# Fitting a minibinder to the strands of a Prevotellaceae protein

An arginine projects from one strand of the target, a Por secretion system C-terminal sorting domain-containing protein from Prevotellaceae. In the starting model, it met an aspartate, a leucine and a lysine on the helix of a 63-residue minibinder. All structures and binding effects here were computed, and would need experiments to confirm them.

Target sequence: MHLKSTKFALLSICMLFISNAMKANGYVTFNFKKNPWNFVNAKKGDNPDIGKFEDGFKIEEKGFTIVNKKHNDTNWNRIENGLFVVYPKNDIIITAPEGTEIYRINIVVNSIWNFDLKNDKYLLPDPDEEMAMSEETFGFDYVGKVATFTGKNKNTIIETITVNYTGTPTSITTINNPMIYPVAVYDLSGVKVGNTNSLSNLPKGVYIVNGKKVMN

Starting binder: MLDDERKLIWFARIDGEPRRFTAIVRDNVLYVFDEDGRELASAPVPPDISANDLDLLAKDLVA

Folding the sequences together gives this model.
């Protein structure tokens, strides 16, 4: 290995290292394929209420949240067949915590043809055959605290969302007391009757939690 | 060998306008091309670079 090449590569690495030390850049990955939150895994064609991400339901990692909003006449966003599905017209809203700003979002889908989102800040052209030969990953510039993506005409099937940010989260409460979002509890008719943090307040009986029957 | 290329197509704003770019990884080197097919930059990459890191590096090379 040539000494001059080593010095040049070392200098480049040092400049990157110095940049990171002076700037608290970071990222957070929502890995729906791994499903570390143990969300309900529905099957395509299941009753729309199974595993639904209701409006206001927060998915959280390192203080970053994803909130889903339903606008589709029938379907909520949910995990189906092991991947996160955004139905047409529905929103996903990504919010950065205090002390940070988003600068780039990367979305990995299971197939380039299963990406059909819009964002009001970035007008993307329709997919074409050249894009179909690309990897199943989409990067979007974004500067701000809140990023909203909306389903267009067909389902978007997401493996991961990675949010790249500047700054350092200042919400100590979020870090020191992470909100484990209580899982919804349903009766056998599919009506939400509570959450897992208050399961003991429900009458004795059979309920649905995470798509499974549970005796109380 | 040529079939082992990783390819990304993405858009970045140049003077307020979206521009299409192509990035190809071959033999652990990232090459970035403009929409006219001109090579703009290249850089070595780790063999197991993540999709996110590859995207960020490609964008930094054209910034």
């Amino acid at each position: 290995m040539h000494l001059k090449s080593t010095k040049f590569a070392l200098l480049s690495i040092c400049m990157l290292f110095i940049s990171n030390a002076m700037k608290a850049n970071g990222y957070v990955t929502f890995n729906f394929k791994k499903n570390p939150w143990n969300f309900v895994n529905a099957k395509k064609g299941d009753n729309p209420d199974i595993g639904k991400f209701e409006d206001g339901f927060k998915i959280e990692e390192k203080g970053f949240t994803i909130v889903n909003k339903k606008h589709n006449d029938t379907n909520w966003n949910r995990i189906e067949n092991g991947l996160f599905v955004v139905y047409p017209k529905n929103d996903i809203i990504i919010t950065a915590p205090e002390g940070t700003e988003i600068y780039r979002i990367n979305i990995v889908v299971n197939s380039i043809w299963n990406f059909d989102l819009k964002n009001d800040k970035y007008l993307l052209p329709d997919p074409d055959e050249e894009m179909a030969m690309s990897e199943e990953t989409f990067g979007f510039d974004y500067v701000g605290k809140v990023a909203t993506f909306t389903g267009k005409n067909k389902n978007t099937i997401i493996e991961t969302i990675t949010v790249n940010y500047t700054g350092t989260p200042t919400s100590i409460t979020t870090i020191n007391n992470p909100m484990i979002y209580p899982v919804a509890v349903y009766d056998l008719s599919g009506v939400k009757v509570g959450n897992t943090n208050s399961l003991s307040n429900l009458p004795k009986g059979v309920y649905i939690v995470n798509g499974k029957k549970v005796m109380n | 060998m040529l079939d082992d290329e990783r390819k990304l197509i993405w858009f970045a704003r140049i003077d307020g306008e979206p521009r299409r770019f192509t990035a190809i990884v071959r033999d652990n080197v990232l090459y970035v091309f403009d929409e006219d097919g001109r090579e703009l930059a290249s850089a070595p990459v780790p063999p197991d670079i993540s999709a996110n890191d590859l995207d960020l590096l490609a964008k930094d090379l054209v910034a």

Substitutions always refer to the binder. Each mutant was made from, and compared with, the best design so far, called the incumbent.

## The binder's first strand

R13I replaced a first-strand arginine that only grazed target Tyr122 and Asp141. Predicted affinity was essentially unchanged, so the starting design stayed. In a shifted pose, Ile13 lay against both residues and made a backbone hydrogen bond to Asp141, while binder Leu8 and Phe11 also gained contacts. These additions did not explain the flat result.

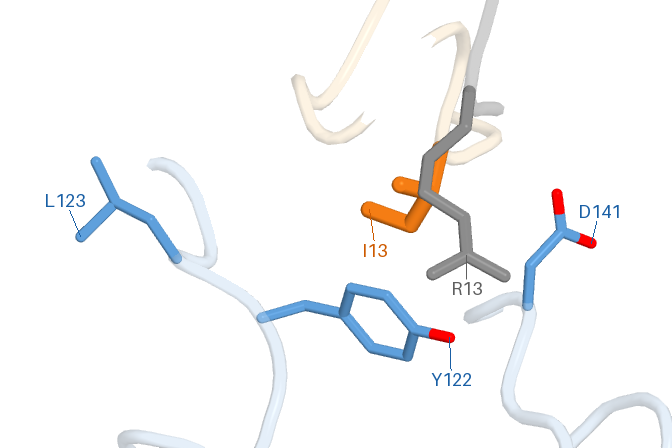
R13I near target Tyr122, Leu123 and Asp141, with the old side chain gray, the new one orange and target residues blue. Here and below, any dashes link polar atoms that lie close in one sampled model; the discussion ignores those that don't recur across predictions.

R6I, K7L and I9V changed the same strand. Binder Arg6 had formed a salt bridge with target Glu135, Lys7 had paired with that residue's backbone, and Ile9 had rested on target Glu130 and Met131. The trio was predicted to weaken binding and was dropped. No reliable pose emerged, though losing the salt bridge may have contributed.

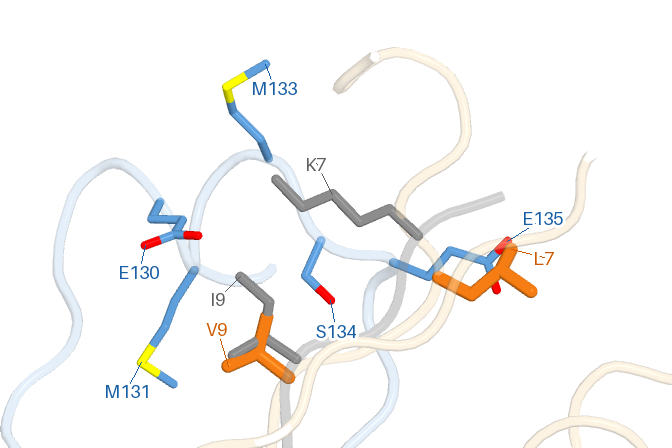
I9V and K7L beside target Glu130, Met131 and Glu135.

F11W enlarged the first-strand ring that lay on target Pro125. Predicted affinity was lower, and Phe11 was retained. The mutant could not be placed with confidence; perhaps the indole was too bulky for this spot.

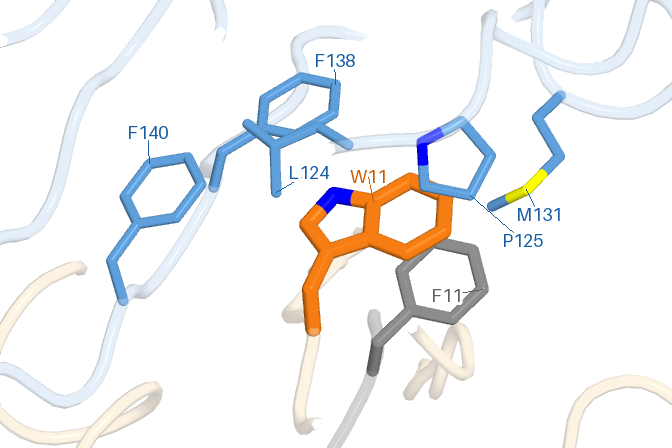
F11W among target Leu124, Pro125, Phe138 and Phe140.

## The helix and its surroundings

The next mutant combined R13I, R20D, A51H and N52H. Binder Arg13 had brushed target Tyr122 and Asp141, and second-strand Arg20 had formed salt bridges with target Asp128 and Glu130. On the helix, Ala51 had skimmed target Asn106, Val108 and Thr137, while Asn52 had touched target Thr162 and hydrogen-bonded to Asn164. The result was a predicted loss, and nothing was kept. The pose was uncertain, but an aspartate facing two target acids could have been repelled.

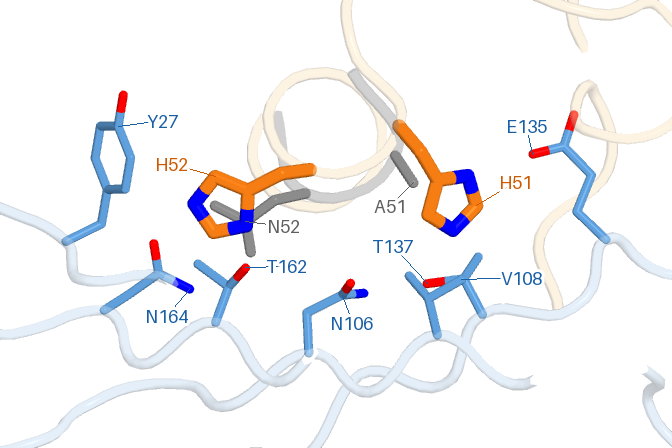
N52H and A51H near target Asn106, Val108, Thr162 and Asn164.

N52Y alone put an aromatic ring in place of the amide that met target Thr162 and Asn164. This mutant was expected to be a weaker binder and was set aside. It gave no dependable pose, but the result suggested that asparagine's small size or hydrogen bond mattered.

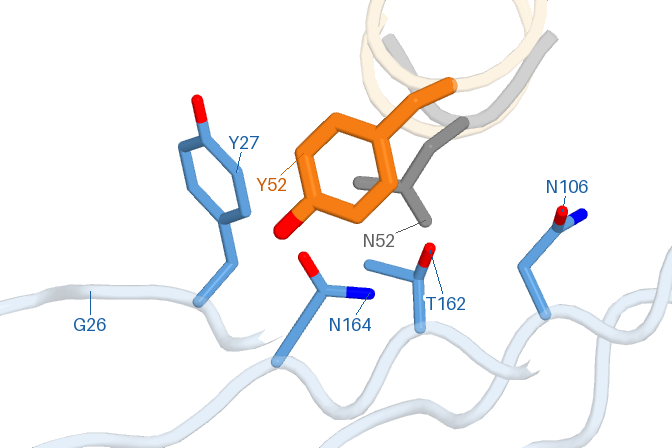
N52Y beside target Tyr27, Thr162 and Asn164.

A63R changed the binder's last residue, which had no stable contact with the target. Predicted binding stayed level, and the incumbent stood. Arg63 found no lasting partner either, although binder Lys7, Leu8 and Phe11 picked up contacts.

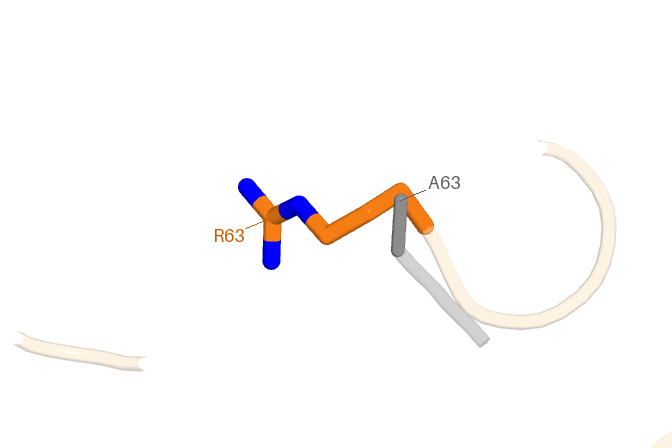
A63R, with no target residue near enough to draw.

R20S, N52Q and L56M came together. Binder Arg20 had paired with target Asp128 and Glu130, Asn52 had met target Thr162 and Asn164, and Leu56 had leaned on target Arg104 and Asn164. The set was predicted to diminish binding and was discarded. Without a trustworthy pose, lost salt bridges and an overlong amide remained only possible causes.

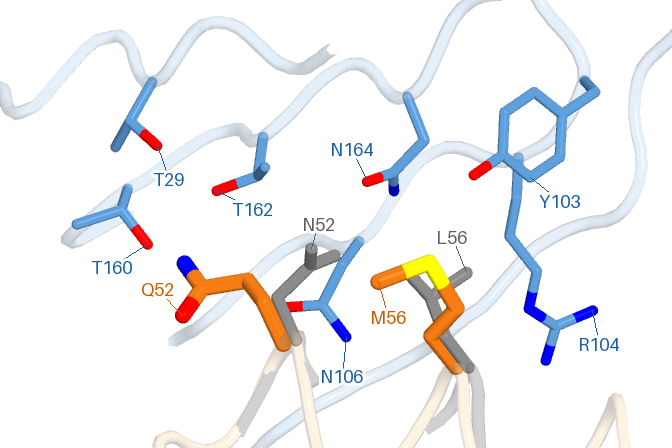
N52Q and L56M near target Arg104, Thr162 and Asn164.

## Around target Arg104 and Asp141

A12Q, D55E, L56A and K59F altered the residues facing this charged pair. Binder Ala12 had grazed Asp141, Asp55 had formed a salt bridge with Arg104, and Leu56 had lain against Arg104 and target Asn164. Binder Lys59 had paired with Asp141 while sitting close to the likewise positive Arg104. Predicted affinity fell, leaving the incumbent in place. The complex was too uncertain to interpret, though shrinking Leu56 may have removed useful packing.

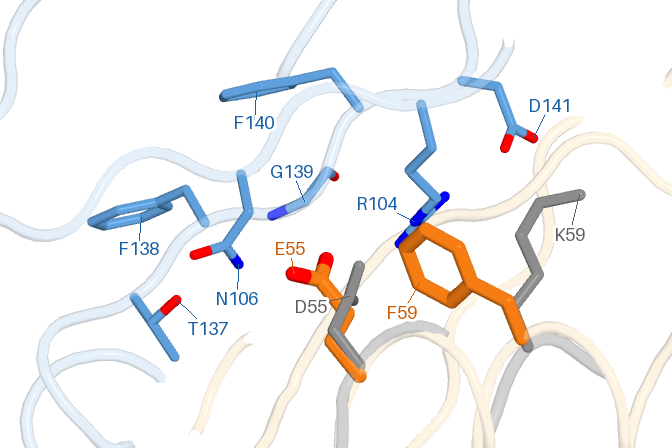
K59F and D55E facing target Arg104, Asn106 and Asp141.

L8F, R13N and K59V spanned strand and helix. Binder Leu8 had lightly touched target Ser134, Glu135 and Thr137, Arg13 had brushed target Tyr122 and Asp141, and Lys59 had contacted both Arg104 and Asp141. The predicted gain was large, and this mutant became the incumbent.

The pose shifted, and binder Phe11 formed backbone hydrogen bonds with target Arg104 and Gly139. Asn13 settled against Tyr122 and Asp141, bonding to the latter through its backbone, while Phe8 remained peripheral. Val59 gave up the salt bridge but still touched Arg104. Removing positive charge near that arginine plausibly helped, although R13I and the mutant carrying K59F had also removed charge without benefit. No single substitution could be credited.

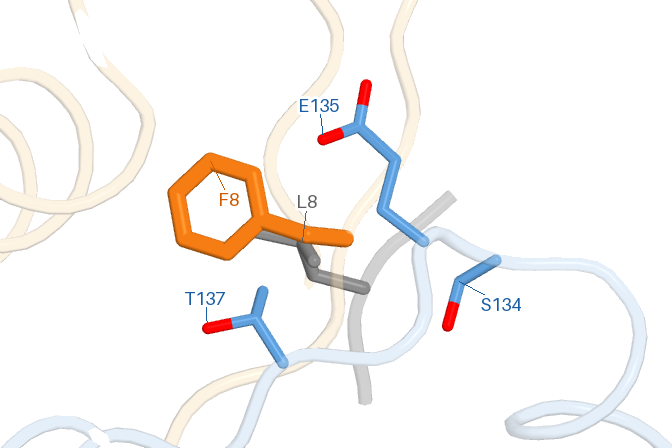
L8F beside target Ser134, Glu135 and Thr137.

## Along the target strand at Gly139

W10F trimmed a first-strand ring that made only glancing contact with target Arg104 and Gly139. It was predicted to strengthen binding and was carried forward. Phe10 touched the same residues just as lightly, so the contacts left the gain unexplained.

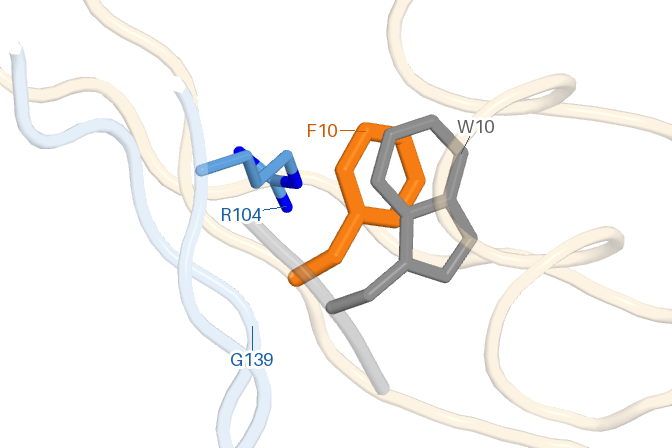
W10F near target Arg104 and Gly139.

F8L, N13I, E35A and A63R followed. Binder Phe8 had skimmed target Ser134, Glu135 and Thr137, and Asn13 had held target Asp141 through packing and a backbone hydrogen bond. Binder loop residues Glu35 and Ala63 had lacked steady partners. Predicted affinity was higher, and all four substitutions entered the incumbent.

In the new pose, Leu8 rested on Thr137, Ile13 lay on target Tyr122 and kept the backbone bond, and Arg63 formed a salt bridge with Asp141. Ala35 remained unengaged. Binder Ile9 left target Met131 for Phe138 and paired with the backbones of Thr137 and Gly139, while binder Arg6 and Lys7 lost their bonds to Glu135. The extended strand pairing may have driven the gain. Ile13 and Arg63 had each been neutral earlier, so any benefit from them probably depended on context, such as Lys59 having vacated Asp141.

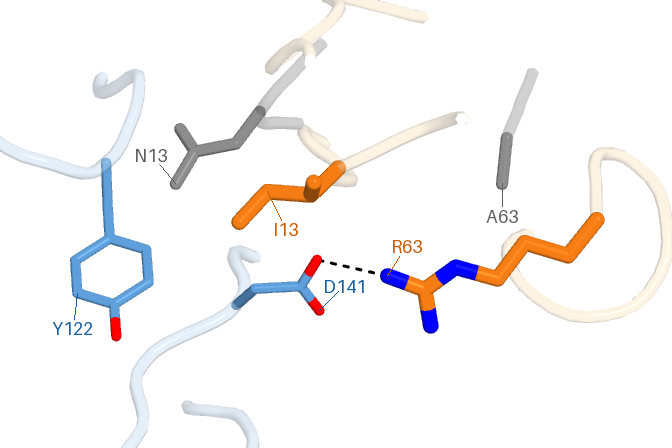
N13I and A63R with target Tyr122 and Asp141.

L8M, I13V and N52L replaced the binder's leucine on target Thr137, its isoleucine at target Tyr122 and Asp141, and its asparagine at target Thr162 and Asn164. This mutant was expected to be a much weaker binder and was rejected. Val13 preserved its predecessor's contacts, but Met8 had no steady partner, and Leu52 touched target Tyr27 and Thr162 without the hydrogen bond. The pose moved and binder Ile9 lost its backbone pairing. Either loss of hydrogen bonding could have been costly.

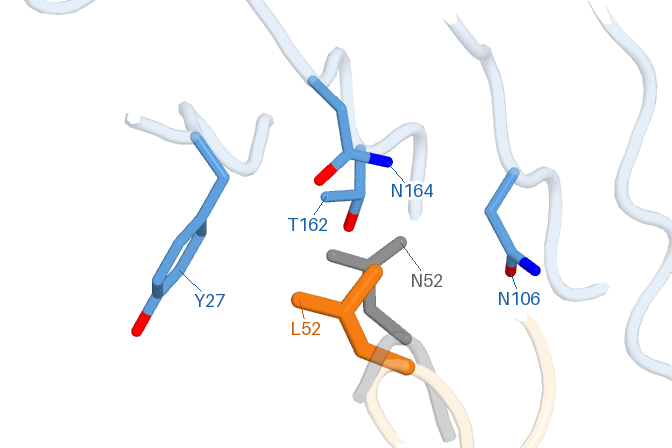
N52L among target Tyr27, Asn106, Thr162 and Asn164.

## The binder's N-terminus, strand and helix

L2S changed a loop residue with no persistent target contact. Predicted affinity was about the same, and the incumbent was kept. Binder Lys7 gained a contact with target Glu136, but Ser2 stayed unengaged, which likely accounted for the lack of effect.

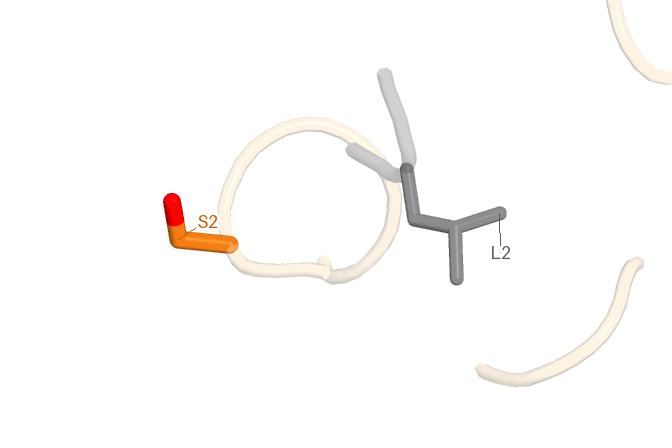
L2S, with no target residue close enough to show.

L8V, F10L, A12E and A51V were introduced together. In the incumbent, Leu8 lay on target Thr137 and Phe10 now lay on target Gly139. Binder Ala12 had grazed target Arg104 and Asp141, and Ala51 had skimmed target Asn106, Val108 and Thr137. A large predicted loss ruled the set out.

Both valines touched Thr137 in a shifted pose, but Leu10 hardly reached Gly139. Glu12 formed a salt bridge with Arg104 while approaching the negative Asp141, and the backbone bonds from binder Phe11 and Ile13 to those two residues disappeared. Charge repulsion and the missing ring may have unsettled the strand.

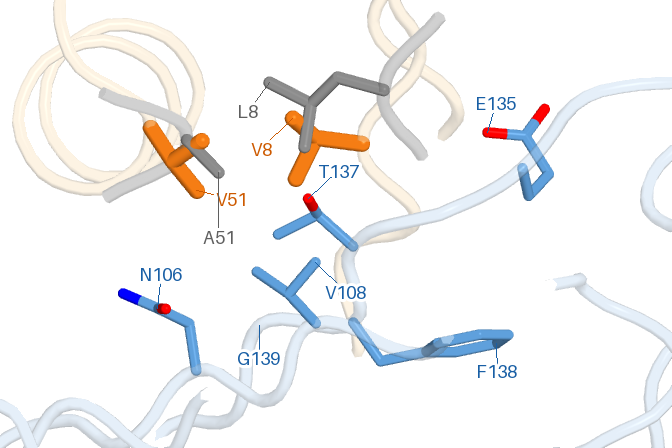
L8V and A51V near target Asn106, Val108 and Thr137.

F10A, I13M, D55E and V59Y altered both strand and helix. Binder Phe10 had covered target Gly139, Ile13 had met target Tyr122 and Asp141, and Asp55 and Val59 had held target Arg104 by charge and packing, respectively. The combination was predicted to diminish binding sharply and was not adopted.

Ala10 lost contact, whereas Met13 kept the earlier interactions. Glu55 retained the salt bridge and hydrogen-bonded to target Asn106, and Tyr59 hydrogen-bonded to Asp141. However, the pose shifted: binder Arg6 and Lys7 returned to target Glu135, while Leu8 and Ile9 lost their hold on target Thr137. The added side-chain bonds apparently could not offset a displaced strand.

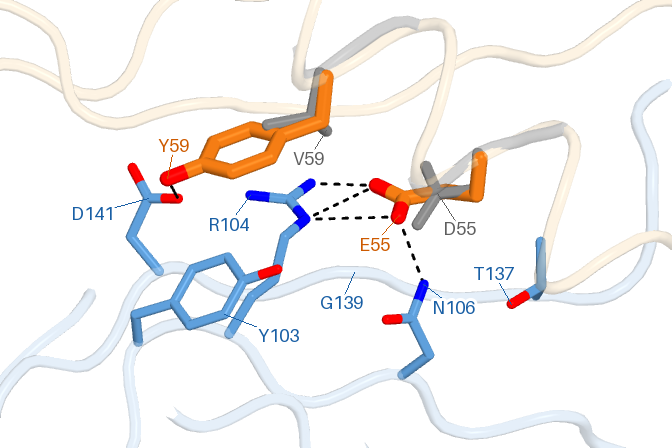
D55E and V59Y facing target Arg104, Asn106 and Asp141.

## The whole interface

The best design carried W10F, R13I, E35A, K59V and A63R, with position 8 restored to leucine. Its predicted affinity was far higher than that of the starting binder, and its interface was modelled with confidence.

Final binder: MLDDERKLIFFAIIDGEPRRFTAIVRDNVLYVFDADGRELASAPVPPDISANDLDLLAVDLVR

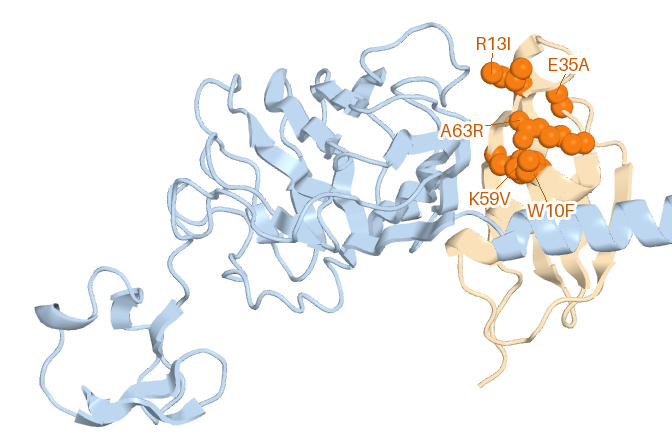
The final complex, with the target pale blue, the binder pale orange and side chains that differ from the start as orange spheres.

The predictions favored a binder strand anchored through its backbone, with Ile9 and Phe11 pairing along target Thr137 to Gly139 and Ile13 bonding to target Asp141. Hydrophobic side chains accompanied that pairing: Leu8 on target Thr137, Ile9 on target Phe138 and Ile13 on target Tyr122. Phenylalanine was preferred to tryptophan both at position 10, over Gly139, and at position 11, against target Leu123, Leu124, Pro125 and Phe140.

On the helix side, the favored design offered a short amide at position 52 and leucine at 56 for target Asn164, aspartate at 55 and a small nonpolar residue at 59 for target Arg104, and arginine at 63 for target Asp141. Most of these preferences were inferred from combined substitutions. With that caution, the predictions argued against replacing Asn52, shrinking Phe10, placing like charges beside target Arg104 or Asp141, and trading strand pairing for extra side-chain contacts.